Mutating a minibinder against a collagen-like protein

The target was a collagen-like protein from Chitinophagaceae.

Target sequence: MKRTFQWSLHHFFYCMLAIGLTFTACKKGDTGPQGDKGDKGEKGDKGDKGDKGDAGTANVLYSAWLDLTYQQDATSGTFFTQITEPKVTDNLLSTGEIKVYINFGTPDNKVITPLPFVEGDVQISPFYAPNTIEIDANVNASTVTSSTTGKKSRQYRYILIPGGASVRKAVDWNNYEAVKAYLGLKD

Starting binder sequence: MSVLEKLRKLLFEDGNLDEDTKEFAENYYKKAGDGEITLDEFMEEMLEYYKTDSEEFKKIFIKIQFLIN

The predicted pose of the binder on its target:
């Protein structure tokens, strides 16, 4: 078996957890190293781009709010899921930007924040490789359905932002409501 | 430690919640402990309260969610 230097994205995640909390502050939205693909969670690619905004942002791709199911890595006990997205190209990884958001609430009562998310001992981090968005967590961050209302929480949305990028400076991509208004997104 | 005991510590010992938020949370915490509501129903009430724009509660809400689910 020949493994070069590539670890899975998930292995990188839990190695960083072992180093400590104060060391994680330097990475936001960066492309992670390419690693082995883990098993996919539930396929959340809904195919179509969402509605395009009227702001002249035709090259920005965004997903619908996706349902994701994490698998647990037996060695580390941590959790991972993968999204197959062919528009995550080498060019996008080198020149563009990817943003991932999680809604901890429901579609009607939103609690949306960008990844990476760190609060106390909860950490949820995205990693990117060709064709792949992986999300790793030290908790099971799967989409859940309320037994009472049938409504889902912990759904995910990603946005691909091409390089060359008056668009990248046009809005604070960490402020989801500003991004929603800028792109004309529907929730 | 039980889920309910961890929840009590998070709401009333470890957080920095204002008194109105603590009173709201205590009401529903007691109902969950007495079996009048389920933990899913407790989570729905916490999400409904989230709309009240308490930033400290926002942070704690997310921790509650992972504690329960």
């Amino acid at each position: 078996m020949k493994r070069t230097f590539q670890w899975s994205l998930h292995h990188f995640f839990y190695c960083m957890l072992a180093i400590g909390l104060t060391f994680t502050a330097c990475k936001k939205g960066d492309t992670g190293p390419q690693g082995d693909k883990g098993d996919k969670g539930e396929k959340g690619d809904k195919g179509d781009k969402g509605d395009k905004g009227d702001a002249g942002t035709a090259n920005v791709l965004y997903s619908a709010w996706l349902d994701l199911t994490y698998q647990q890595d037996a060695t580390s006990g941590t959790f991972f899921t993968q999204i197959t997205e062919p528009k995550v190209t080498d060019n996008l990884l080198s020149t563009g930007e990817i943003k991932v958001y999680i809604n901890f609430g429901t579609p009607d009562n939103k609690v949306i924040t960008p990844l990476p998310f760190v609060e106390g001992d909860v950490q949820i981090s995205p990693f990117y490789a060709p064709n792949t968005i992986e999300i790793d967590a030290n908790v099971n961050a799967s989409t859940v359905t309320s037994s009472t209302t049938g409504k889902k929480s912990r759904q995910y949305r990603y946005i691909l932002i091409p390089g060359g990028a008056s668009v990248r400076k046009a809005v604070d991509w960490n402020n989801y409501e500003a991004v929603k208004a800028y792109l004309g997104l529907k929730d | 430690m039980s889920v309910l005991e961890k929840l009590r510590k998070l709401l009333f010992e470890d957080g920095n919640l204002d008194e109105d938020t603590k009173e709201f949370a205590e009401n529903y915490y007691k109902k969950a402990g007495d079996g009048e509501i389920t933990l899913d129903e407790f989570m729905e009430e916490m999400l409904e309260y989230y709309k009240t724009d308490s930033e400290e509660f926002k942070k704690i809400f997310i921790k509650i969610q992972f504690l329960i689910n």

All structures and effects on binding described here were computed, not measured in a laboratory.

The first mutant was Y50K+N69E. In the binder's loops, Y50 had rested against target V111 and N69 had grazed target R154. The pair was predicted to leave the binder about as sticky as before, so the starting design remained the running best. E69 formed a salt bridge with R154, but K50 left V111, and binder K51 lost its hydrogen bond to target N109. Gains and losses may have cancelled.

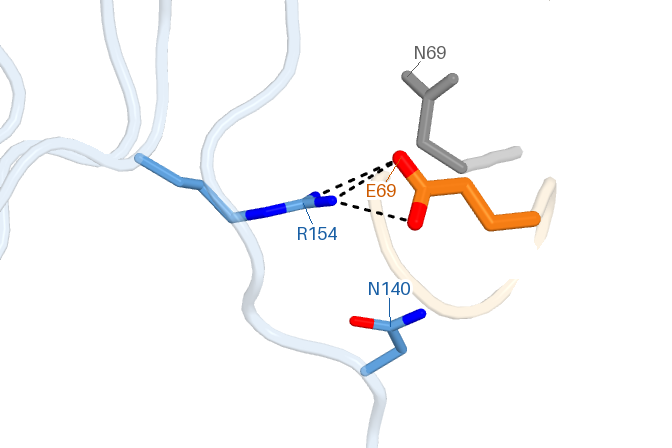
N69E beside target N140 and R154, with the old side chain in gray, the new one in orange and target residues in blue. Throughout, dashed lines are the polar contacts of just the one model drawn; the text goes by what most predictions agree on, which may be fewer bonds.

K51R changed the binder loop lysine that hydrogen-bonded to target N109. The mutant's predicted affinity decreased, and it was set aside. Arginine kept the positive charge but found no stable partner. The missing bond may have contributed, although the previous mutant had lost it at no net cost.

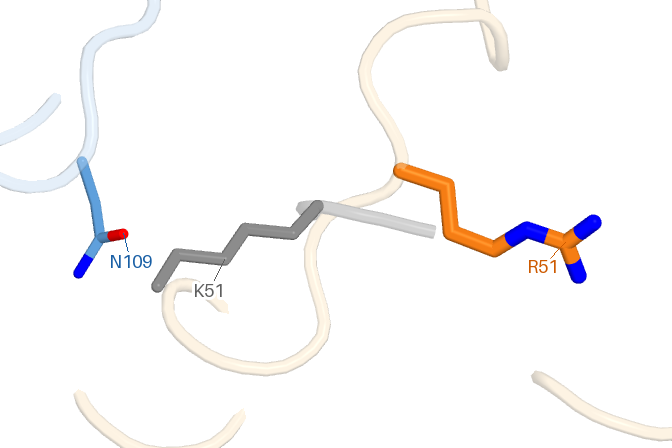
K51R with target N109.

L47F replaced a leucine in binder helix 3 that lay against target G105 and N109. Modelled binding was weaker, so the leucine stayed. Phenylalanine kept those neighbours and also reached target T106, so the contacts alone did not explain the decline. A large, rigid ring may have fitted poorly against this target loop.

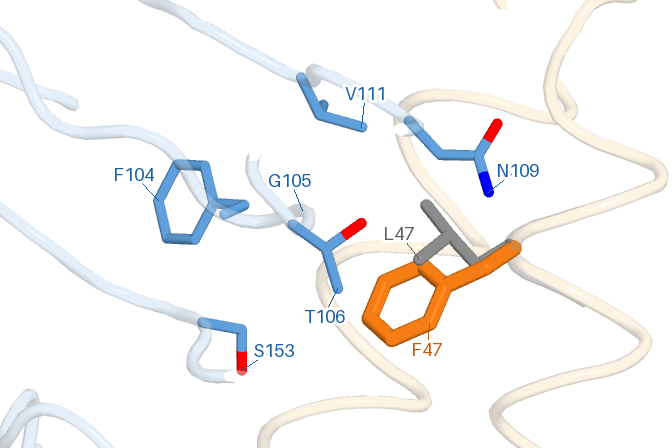
L47F among target F104, G105, T106, N109, V111 and S153.

F61I+F66W altered binder helix 4, where F61 touched target V111 and F66 sat among target F104, V122, V139, A141 and R154. This mutant was a keeper, predicted to bind better, and became the running best. I61 still met V111, while W66 kept the old contacts and extended to target I124. Binder K58 also gained a hydrogen bond to the backbone of target I112, though some contacts elsewhere disappeared. The larger indole ring plausibly filled the mostly hydrophobic patch more completely, but neither mutation was tested alone.

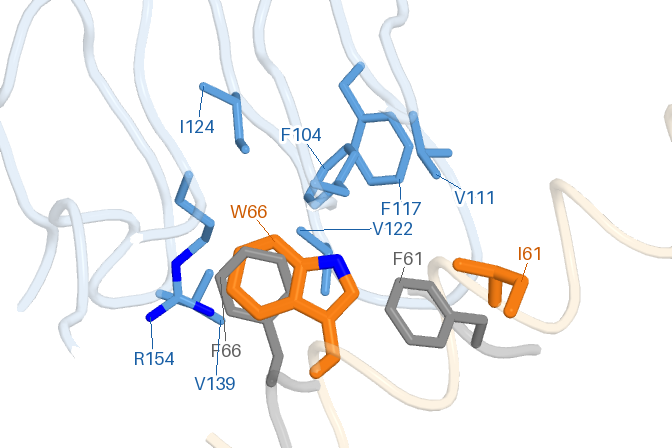
F66W and F61I with target F104, V111, F117, V122, I124, V139 and R154.

Next came D40E+L47Q+I62L. Binder D40, in helix 3, hydrogen-bonded to target S146, L47 lay against target G105 and N109, and I62, in helix 4, nestled against target F104, V111 and F117. The mutations made the binder far less sticky in the prediction and were discarded. No reliable bound arrangement emerged, so new contacts could not be read. A longer acid, a polar replacement for leucine or altered branching at a hydrophobic contact could each have been responsible.

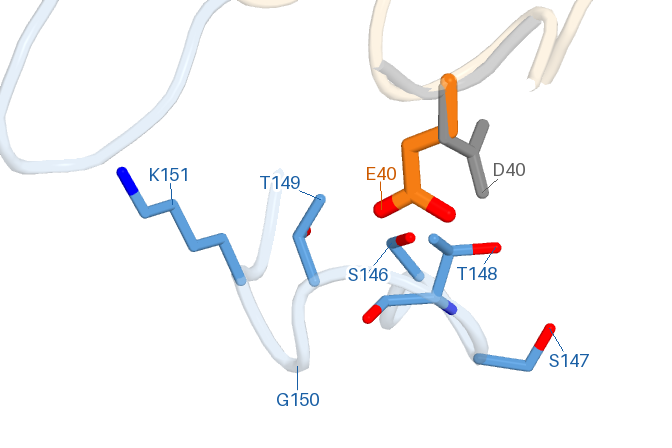
D40E overlaid on the earlier design's pose, near target S146 through K151.

M43Y replaced a methionine in binder helix 3 that only brushed target F104. Predicted affinity increased, and the mutant became the running best. Y43 made a hydrogen bond to the backbone of F104. Because this mutation came alone, the gain belonged to it, probably because the ring held a hydroxyl group within reach of a backbone that methionine could not engage in that way.

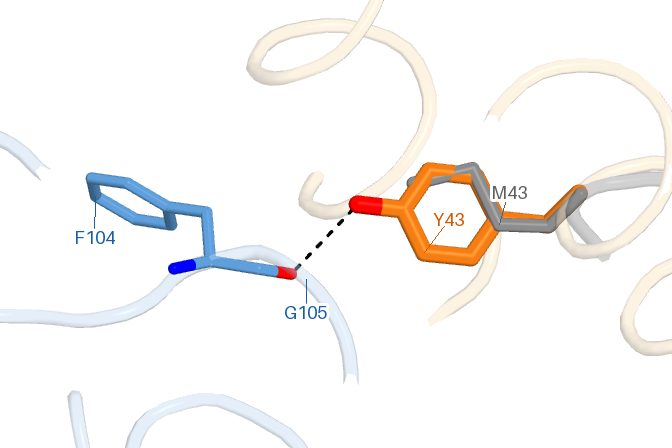
M43Y beside target F104 and G105.

E44D+E48L+Q65K involved both contacting helices. Binder E44 formed a salt bridge with target K151, E48 grazed target N109, and Q65 hydrogen-bonded to target S153 and R154. Computed binding was much weaker, and the running best stood. The binder could not be placed with any certainty. Lysine at 65 would have put a positive charge beside R154, and the shorter aspartate might have fallen short of K151, but both explanations were conjecture.

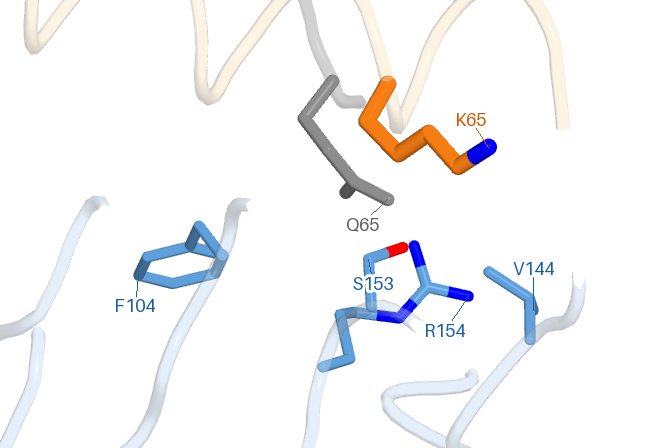
Q65K with target F104, V144, S153 and R154.

In T38E+E41V+K59S, the binder's loop residue T38 and helix 3 residue E41 had both touched target T148, while K59, in helix 4, leaned on target E119. This mutant was dropped, with binding predicted to be worse. V41 still met T148, E38 scarcely did, and S59 hydrogen-bonded to E119. Binder D40 and Q65 also gained hydrogen bonds. Looser packing at T148 or the loss of a positive charge near E119 may have outweighed them; added hydrogen bonds did not guarantee improvement.

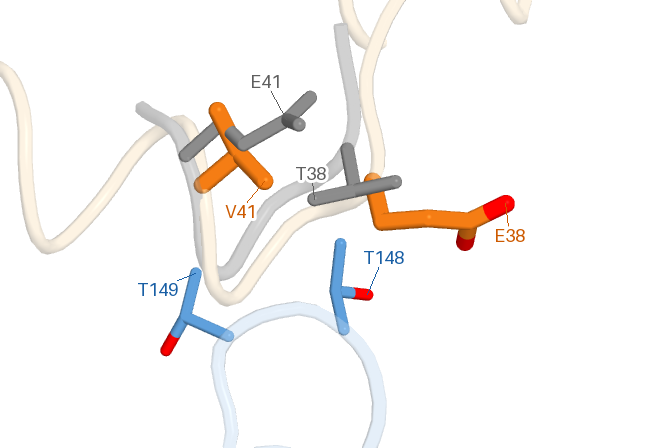
E41V and T38E beside target T148 and T149.

K59E+Q65L changed the binder's lysine beside target E119 and its glutamine bonded to target S153 and R154. The pair was predicted to make the binder much less sticky and was not kept. No dependable complex was obtained. Glutamate could have repelled E119, and leucine's side chain cannot form hydrogen bonds, so either mutation might have done the damage.

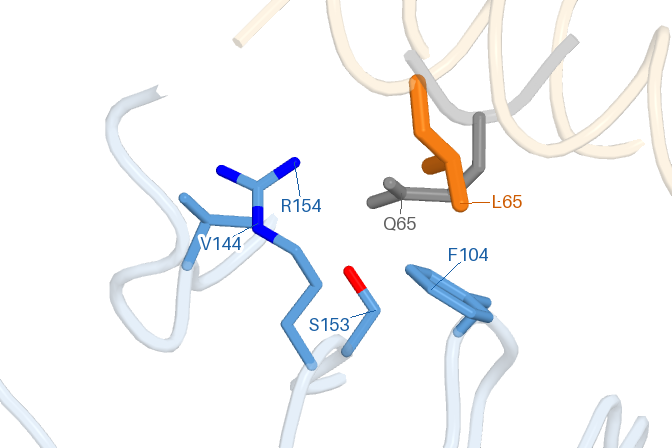
Q65L with target F104, V144, S153 and R154.

L47V+T52G+Q65N followed. Binder L47 contacted target G105 and N109, loop residue T52 had no lasting target partner, and Q65 bonded to target S153 and R154. Modelled affinity rose, and all three mutations entered the running best. V47 added target V111 to its neighbours, while G52 remained out of contact. N65 kept the bonds to S153 and R154, settled against target F104 and hydrogen-bonded to its backbone. Binder E44, E48 and N69 also gained packing against target T106, N109 and V144, respectively. Shorter side chains may have let the helices sit more snugly, though the credit could not be divided.

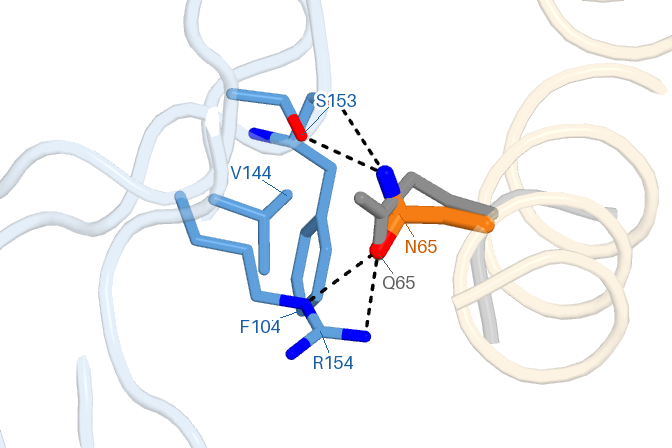
Q65N with target F104, V144, S153 and R154.

Y43L+K59E+I61N replaced the binder's tyrosine bonded to the target F104 backbone, its lysine now barely reaching target E119, and its isoleucine against target V111. Predicted binding was far weaker, and the mutant was rejected. Its placement on the target was too uncertain to interpret. Removing the hydroxyl, bringing an acid near E119 and setting a polar amide against valine were all plausible liabilities.

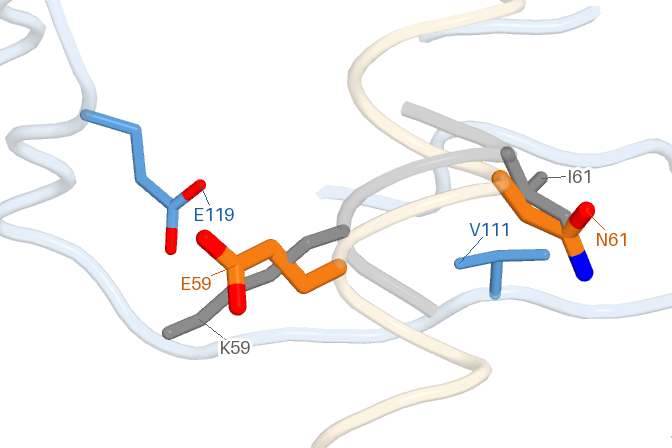
K59E and I61N with target V111 and E119.

E48K reversed the charge of a binder helix 3 residue lying against target N109. The prediction showed no real gain or loss, and the running best kept E48. Lysine only skimmed N109, and binder E44 lost contact with target T106. Since N109 is uncharged, this position may have had little preference for either charge.

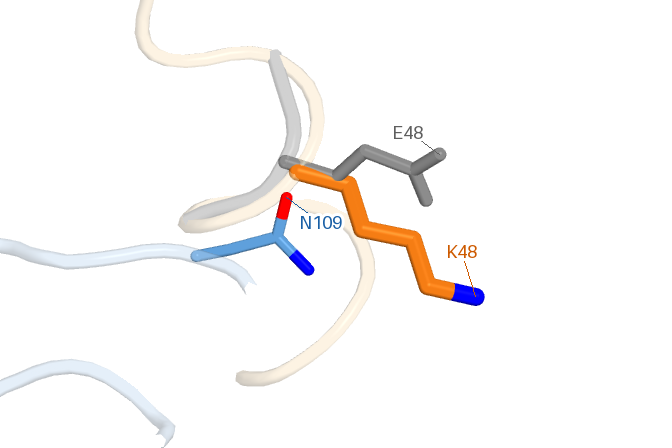
E48K beside target N109.

Y43I+W66F changed the binder's tyrosine at the target F104 backbone and its tryptophan in the hydrophobic patch. The pair left the binder less sticky in the model and was not carried forward. I43 made no persistent contact. F66 still touched target F104, V122, V139 and R154, but no longer I124 or A141. Both the lost hydrogen bond and the smaller ring probably mattered, though their shares were unknown.

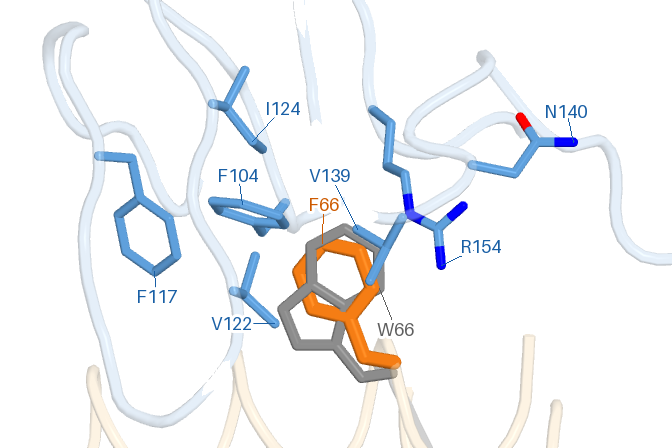
W66F among target F104, F117, V122, I124, V139, N140 and R154.

In D40H+N65R+W66F, binder D40 had bonded to target S146, N65 to target F104, S153 and R154, and W66 had covered the patch around target V122 and I124. Predicted affinity fell sharply, leaving the running best unchanged. No trustworthy binding geometry was found. Arginine at 65 may have crowded and repelled R154, in line with the earlier lysine mutant, but the accompanying mutations prevented a firm assignment.

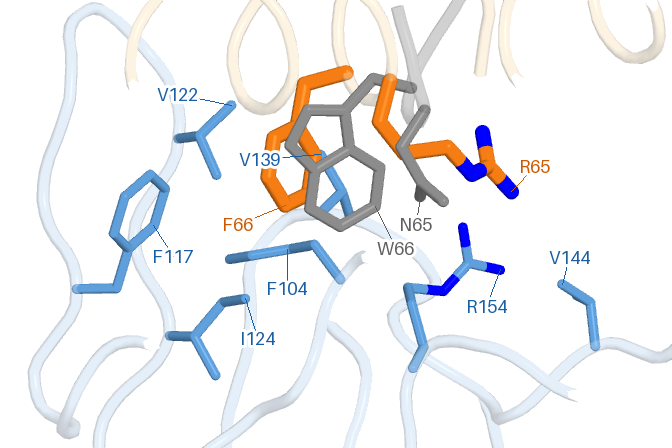
W66F and N65R with target F104, F117, V122, I124, V139, V144 and R154.

Y43D changed only the binder residue whose tyrosine side chain bonded to the target F104 backbone. Binding was predicted to be weaker, so tyrosine stayed. D43 had no steady partner, and the contacts of binder E44 with target T106 and binder V47 with target V111 also vanished. Polarity alone was apparently insufficient: the position seemed to need tyrosine's reach and hydroxyl, which methionine, leucine and isoleucine also lacked.

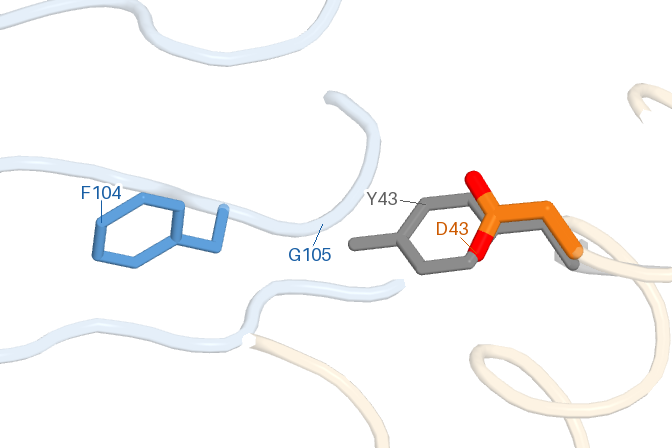
Y43D beside target F104 and G105.

D40Q+E44G+K58R altered several polar contacts. Binder D40 bonded to target S146, and E44 touched target T106, hydrogen-bonded to T149 and formed a salt bridge with K151. Binder K58, in helix 4, lay on target V111 and bonded to the I112 backbone. The mutant was dropped, as it was expected to bind worse. Q40 touched S146 without the hydrogen bond, G44 made no stable contact, and R58 traded the lysine's contacts for a salt bridge with target E119. That bridge probably could not repay the losses, and glycine may also have loosened helix 3.

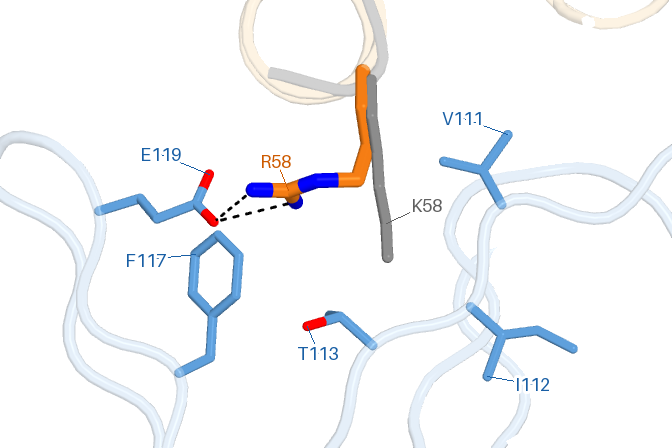
K58R with target V111, I112, T113, F117 and E119.

The best design overall carried M43Y+L47V+T52G+F61I+Q65N+F66W. It was predicted to bind far better than the starting design, with a confidently modelled interface.

Final binder sequence: MSVLEKLRKLLFEDGNLDEDTKEFAENYYKKAGDGEITLDEFYEEMVEYYKGDSEEFKKIIIKINWLIN

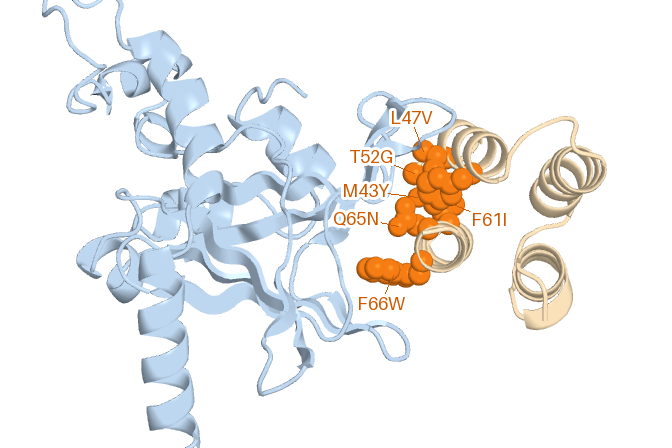
The whole final complex, with the target in pale blue, the binder in pale orange and side chains that differ from the start as orange spheres.

Against this target, the predictions favored a hydrophobic face on binder helix 4: tryptophan at 66 over target F104, V122, I124, V139 and A141, isoleucine at 62 against target F104, V111 and F117, and isoleucine at 61 against V111. Binder V47 and Y50 also covered V111. Around these, they favored polar side chains of suitable reach: tyrosine at 43 for the target F104 backbone, asparagine at 65 for that backbone and target S153 and R154, glutamate at 44 for target T149 and K151, aspartate at 40 for target S146, and lysine at 58 for the target I112 backbone. Position 48 tolerated either charge.

Single mutations argued against phenylalanine at binder position 47, aspartate at 43 and arginine at 51. Combined mutations argued, less directly, against positive or hydrophobic residues at 65, an acid at 59 near target E119, a polar residue at 61, a smaller ring at 66 and shortening E44.